# Editing a minibinder against a LuxR-type protein

The target is an HTH luxR-type domain-containing protein from Burkholderiales.

Target sequence: MRNGFTVTHLTSREQSCLNWAAHGKTSWEISIILGITERTINFHFQNAYAKLGVYSRQAAITLALQQRLISGDPTSELSRQRKPLPGPRPGPFRNPS

Starting binder: SSEEMGRITDAQIERFFEMVDAGASDREIADFFADFQERYPSPENYYLFSQLLKAGLPDDPGRAERIFNLFLREAARRKAAQ

Predicted starting complex, target first:
């Protein structure tokens, strides 16, 4: 069923933020990893909370894992690997898409 | 790709916050959203823009609503001109 009521559709950035948070990274650390501001990281988290119907980061991570909306592996979006990497550089990535 | 679109979206989020912090007008913000919607059309952008306005103008929901309505009118006008 593909419909516009799938309120649990997380963007790739929301997924990435939740995966890093599941590995114990703070918003500050994620901002460094992804090369964007902490304000933007927190914006992604707030959107994820709203989509998941939760009010805390811990609840968001738990629910997203339970519903398989994230893998729990912040490098999994590397098309499966050889990932890049979050990084301040647009440099080489190990797993091309 | 979704990763590339994620990076593009992040850059636009950063730009929006810069515009708000710099005192951009209602019309400037609405035009910025309309430019993004025209360049990368998606129904999901409407949710993004409404959430950006809440995040950037948390103390002024009336202004946020006015900007969103300006954006809707401008986006409709551009779509009608295509």
């Amino acid at each position: 069923m593909r419909n516009g009521f799938t309120v649990t559709h997380l963007t790739s950035r929301e997924q990435s933020c939740l995966n890093w948070a599941a590995h114990g990274k703070t918003s500050w650390e994620i901002s460094i990893i992804l090369g964007i501001t902490e304000r933007t990281i927190n914006f992604h988290f707030q959107n994820a909370y709203a989509k998941l119907g939760v009010y805390s980061r811990q609840a968001a991570i738990t629910l997203a894992l339970q519903q398989r909306l994230i893998s729990g592996d912040p490098t999994s979006e590397l098309s499966r690997q050889r990932k890049p990497l979050p990084g301040p550089r647009p440099g080489p990535f190990r797993n091309p898409s | 790709s979704s990763e590339e679109m994620g990076r593009i979206t992040d850059a636009q989020i950063e730009r929006f916050f810069e515009m708000v912090d710099a005192g951009a007008s209602d019309r400037e913000i609405a035009d910025f959203f309309a430019d993004f919607q025209e360049r990368y059309p998606s129904p999901e952008n409407y949710y993004l823009f409404s959430q950006l306005l809440k995040a950037g103008l948390p103390d002024d929901p009336g202004r946020a609503e006015r900007i969103f309505n300006l954006f809707l009118r401008e986006a409709a006008r551009r779509k009608a001109a295509q």

Every structure and outcome here is a computed prediction, and none has been tested by experiment.

## Round 1

Do the binder edits E3→F, L52→R and G56→K bring a gain, a loss or no change in binding? A large predicted loss, so the starting design remains the template, the best design so far.

Binder L52 rests against target F43, while E3 and G56 only graze the target. The variant has no reliable placement. A charge replacing a hydrophobic contact may be responsible, but the edits are not tested separately.

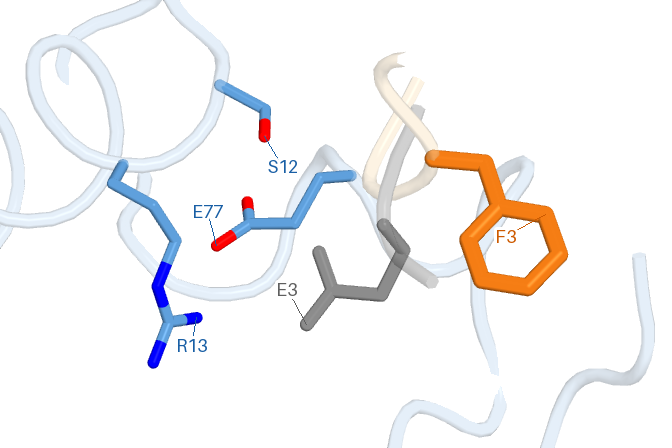
E3→F, overlaid on the earlier pose, with the old side chain gray, the new one orange and target S12, R13 and E77 blue. Dashes in these pictures mark polar contacts in a single prediction; the text follows the consensus of the predictions, so the two can differ.

## Round 2

Is the binder predicted to bind better with A11→G, Q51→A and Q82→R? No, probably worse.

Only position 51 touches the target, and alanine there keeps target F43 but loses N47. Glycine at 11 could also loosen the binder's first helix.

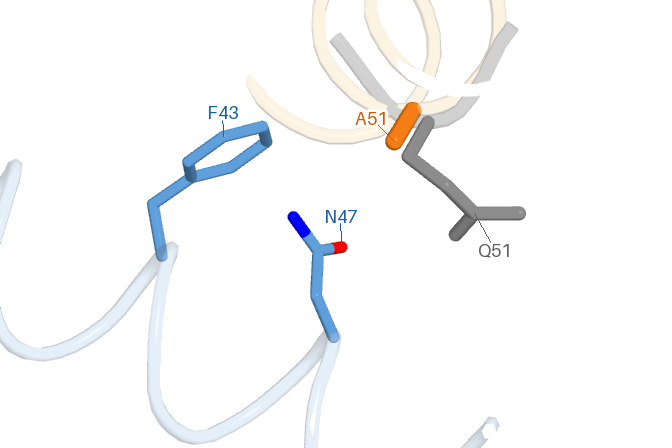
Q51→A beside target F43 and N47.

## Round 3

How do E3→S, D21→E and L52→W alter recognition of the target? Predicted recognition worsens sharply.

In the template, D21 forms a salt bridge with target R39 and L52 meets target F43. Both replacements keep the general chemistry but are larger and may not fit, though no dependable pose emerges to show this.

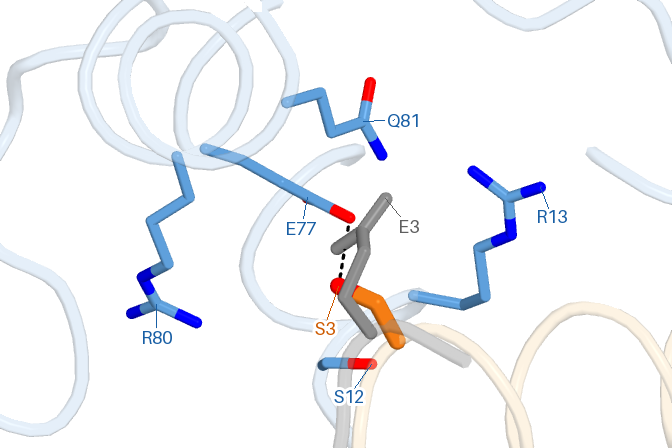
E3→S near target S12, R13 and E77.

## Round 4

Should E14→S be considered a downgrade from the template? Yes, a large predicted downgrade.

Binder E14, on helix 1, hydrogen-bonds to target T37 and T40 and to the backbone of T37. With serine, the binder cannot be placed with confidence. A short, neutral side chain probably cannot replace a carboxylate that accepts these bonds together.

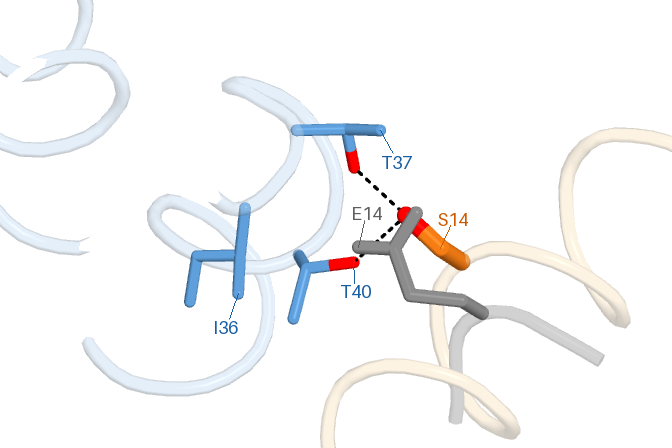
E14→S with target I36, T37 and T40.

## Round 5

Do G6→I, Q51→R and A55→F make a stronger binder or a weaker one? A much stronger one by prediction, and it becomes the template.

On helix 1, I6 settles against target S12 and R13, which glycine hardly reached. On helix 3, R51 keeps contact with target F43 and N47 and adds a hydrogen bond to N47, while F55 extends beyond target F43 to N42 and Q46. The larger side chains plausibly bury more surface, though this round cannot divide the credit.

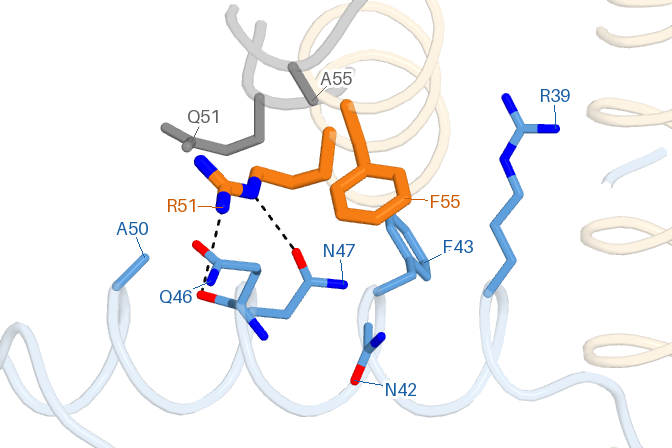
Q51→R and A55→F facing target N42, F43, Q46 and N47.

## Round 6

Is F55→S a gain, a loss or neutral for binding? A predicted loss.

Serine still touches target F43 but gives up N42 and Q46. This lone edit suggests that the ring's broad coverage contributes to the interface.

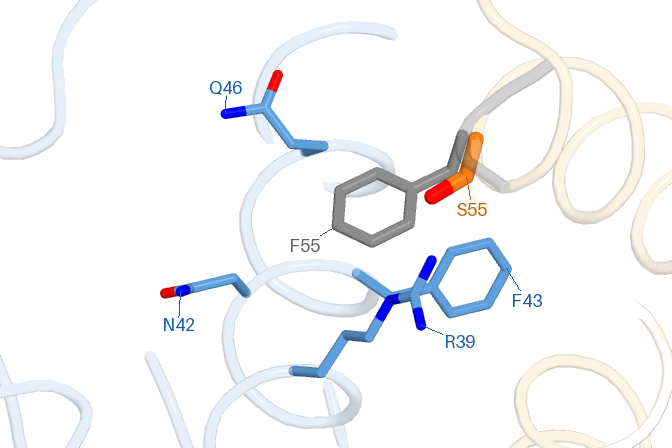
F55→S beside target N42, F43 and Q46.

## Round 7

Is binding expected to improve with R7→V, F17→Q and L52→V? No, it is expected to be far worse.

Binder F17 lies against target R39 and F43, L52 also meets F43, and R7 has no lasting contact. The variant finds no convincing pose. A polar residue at 17 and a smaller one at 52 may strip hydrophobic cover from target F43.

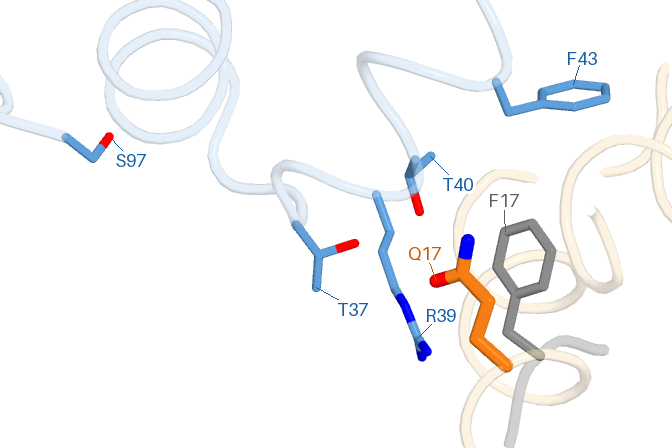
F17→Q near target R39, T40 and F43.

## Round 8

What does I13→S do to recognition? Modelled recognition worsens.

Binder I13, on helix 1, sits against target T40 and F43, whereas serine only brushes F43. The site appears to need nonpolar bulk.

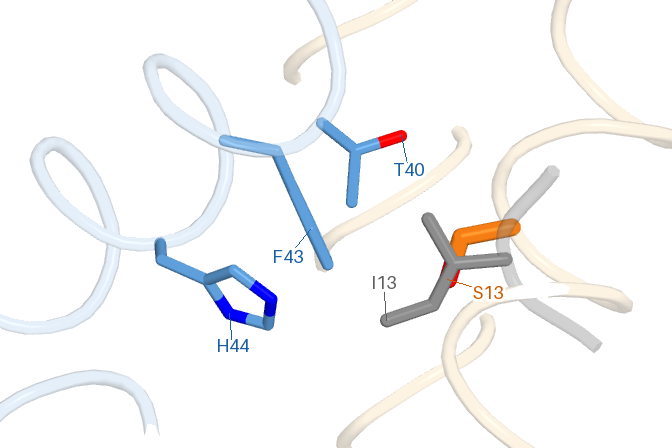
I13→S with target T40, F43 and H44.

## Round 9

Would E14→D, D21→L and R51→K count as a downgrade? Yes, a severe one in the prediction.

D14 preserves the hydrogen bonds to target T37 and T40, but L21 loses the salt bridge to target R39. The binder's new lysine drops the hydrogen bond to target N47 and sits near the target's own K51. Lost attraction and added repulsion could both contribute.

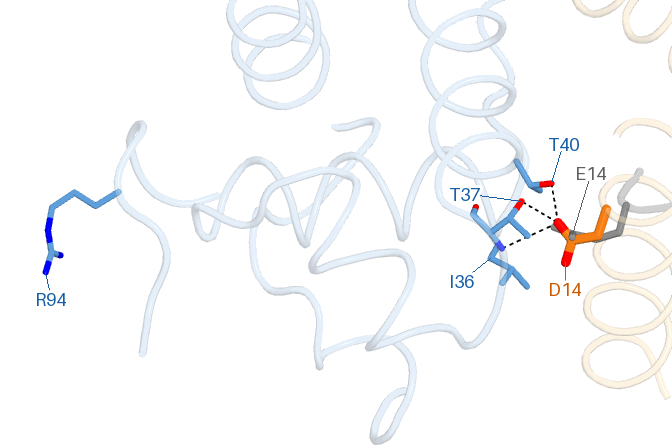
E14→D beside target I36, T37 and T40.

## Round 10

Which describes the S2→E variant, stronger or weaker? Neither, as its predicted binding is about equal, and the edit is not kept.

S2 has no persistent contact in this template. Glutamate gains a hydrogen bond to target S12, but a bond at the binder's tip may be worth little in competition with water.

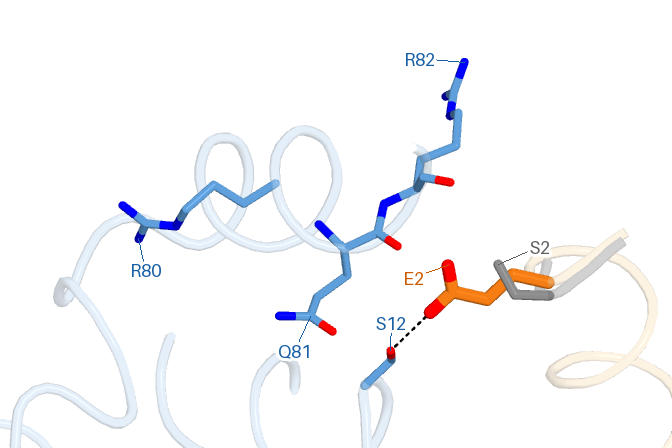
S2→E near target S12, R80, Q81 and R82.

## Round 11

Does K79→E rate as a gain, a loss or neutral? A predicted gain, and the edit joins the template.

Position 79 is on helix 4, where neither side chain holds on to the target, so contacts do not explain the result. A more negative binder might suit this arginine-rich target, but that is conjecture.

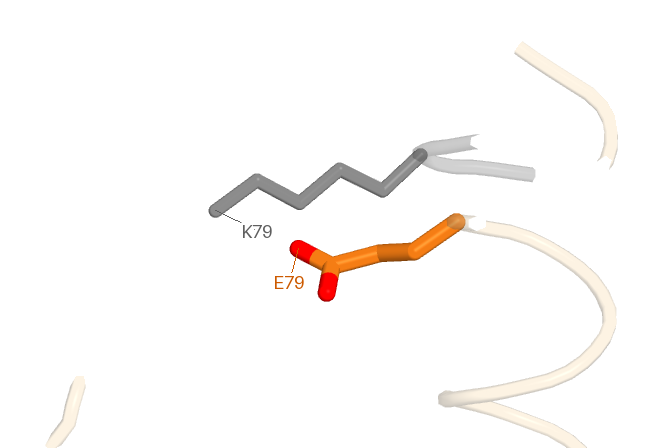
K79→E, with no target residue close enough to draw.

## Round 12

Does D10→Y give better predicted binding? No, far worse.

Binder D10, on helix 1, nestles against target R13 and I36, forming a salt bridge with R13 and a hydrogen bond with H44. Tyrosine leaves the binder without a trustworthy pose, probably because it removes the charge and crowds the site.

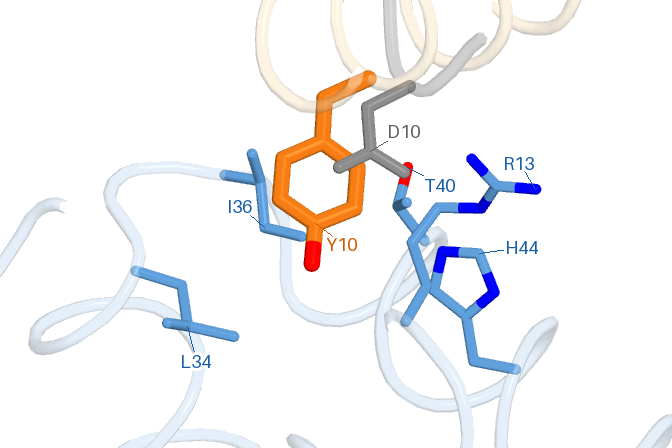
D10→Y among target R13, I36, T40 and H44.

## Round 13

How does recognition respond to F17→V, E44→D and L52→F? It is predicted to worsen greatly.

Binder E44 has no regular partner in the template, but F17 and L52 both press on target F43. Shrinking one and enlarging the other may spoil that fit, although the variant's placement is too uncertain to tell.

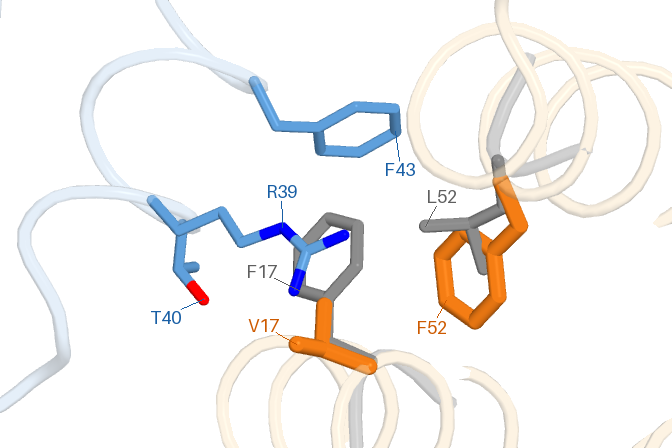
F17→V and L52→F, overlaid on the earlier pose, with target R39, T40 and F43.

## Round 14

Is L48→V a step down from the template? No, the prediction is essentially a sideways move, and L48 stays.

Both side chains reach target F43 from helix 3, so a smaller hydrophobic residue seems sufficient here.

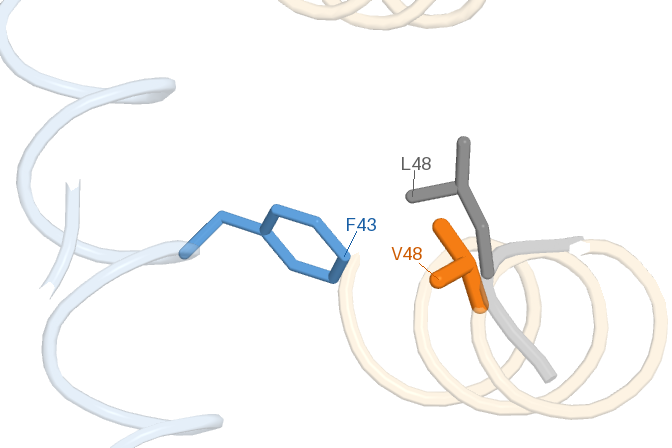
L48→V beside target F43.

## Round 15

Is the binder stronger or weaker with I13→F, R51→N and F55→E? Much weaker, as modelled.

F13 adds contact with target H44, and N51 still hydrogen-bonds to target N47 but no longer packs against it. E55 loses target N42 and Q46. That loss echoes round 6, though the other edits may share the cost.

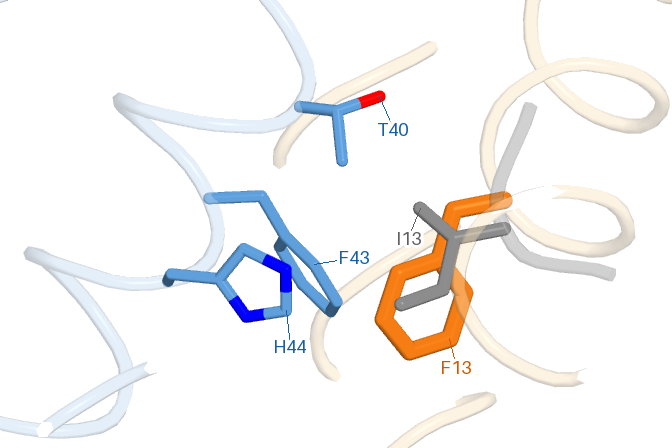
I13→F with target T40, F43 and H44.

## Round 16

Do E14→D, R51→Q and F55→A amount to a gain, a loss or neither? A large predicted loss.

D14 and Q51 retain the hydrogen bonds at their positions, but packing against target N42, Q46 and N47 disappears. The binder also shifts, and its I6 leaves target R13. Preserving hydrogen bonds is apparently not enough.

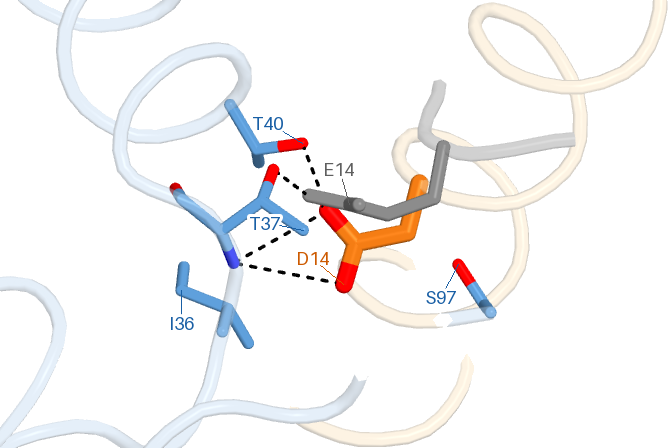
E14→D near target I36, T37 and T40.

## Round 17

Does the template, now carrying E79, bind better with F55→S? No, it is predicted to bind far worse.

As in round 6, serine keeps target F43 and forfeits N42 and Q46. The repeat supports the value of F55, though these contacts do not explain the larger penalty.

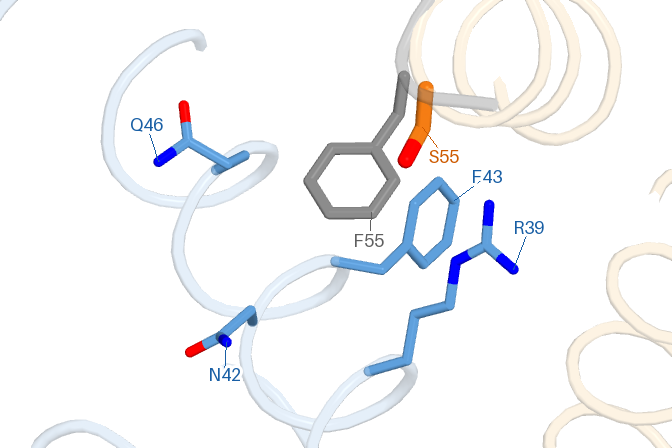
F55→S facing target N42, F43 and Q46.

## Round 18

How do I13→L, D21→E and F55→H affect recognition? Computed recognition falls steeply.

The edits look conservative, yet each alters an interface residue: I13 against target T40 and F43, D21 paired with target R39, and F55 across target N42, F43 and Q46. No credible pose results. Exact shape may matter, but no edit can be singled out.

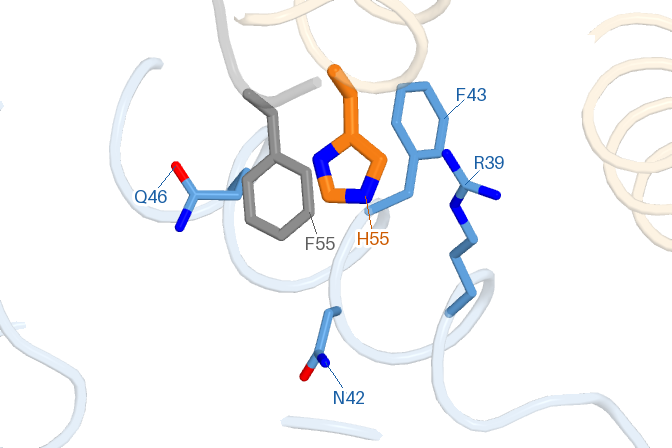
F55→H with target R39, N42, F43 and Q46.

## Round 19

Should T9→I, R51→A and A75→L be called a downgrade? No, the predicted result is about level, and the template is unchanged.

Binder positions 9 and 75 have no stable target contact before or after. A51 keeps target F43 but loses N47, hydrogen bond included. That bond therefore seems dispensable, unless the other edits compensate.

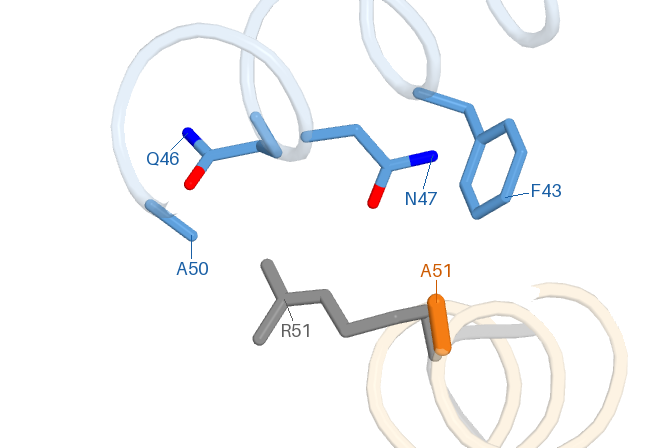
R51→A beside target F43, Q46 and N47.

## What the target wants

The best design carries G6→I, Q51→R, A55→F and K79→E. It is predicted to bind far better than the start, with a confidently modelled interface.

Final binder: SSEEMIRITDAQIERFFEMVDAGASDREIADFFADFQERYPSPENYYLFSRLLKFGLPDDPGRAERIFNLFLREAARREAAQ

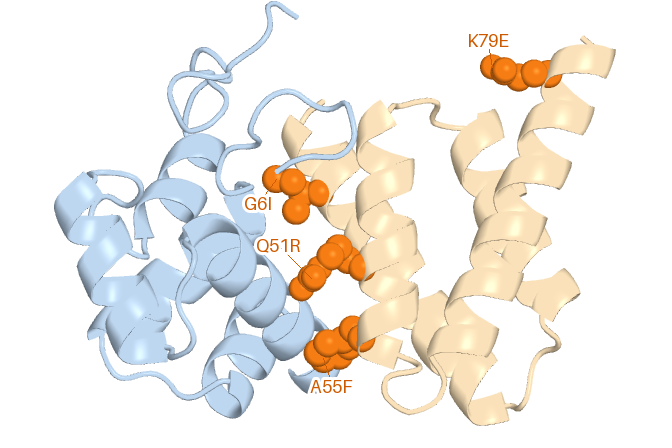
The final complex, with the target pale blue, the binder pale orange and side chains that differ from the start as orange spheres.

The predictions favor hydrophobic cover around target F43, supplied by binder I13, F17, L48, L52 and F55. Single edits support nonpolar bulk at 13 and a ring at 55 that also reaches target N42 and Q46, while 48 tolerates valine. Every variant altering F17 or L52 fares far worse, though always with other edits present.

They also favor acidic side chains along helix 1: D10 for target R13 and H44, E14 for target T37 and T40, and D21 for target R39, the last supported only by combined edits. Aspartate at 14 keeps the contacts but appears only in variants that fare far worse. Binder I6 and R51 belong to the best design without proven individual benefit, and E79 helps without a steady contact.

The changes to avoid, by these predictions, are serine at 13, 14 or 55, tyrosine at 10 and, less certainly, altered size or polarity at 17, 21 and 52.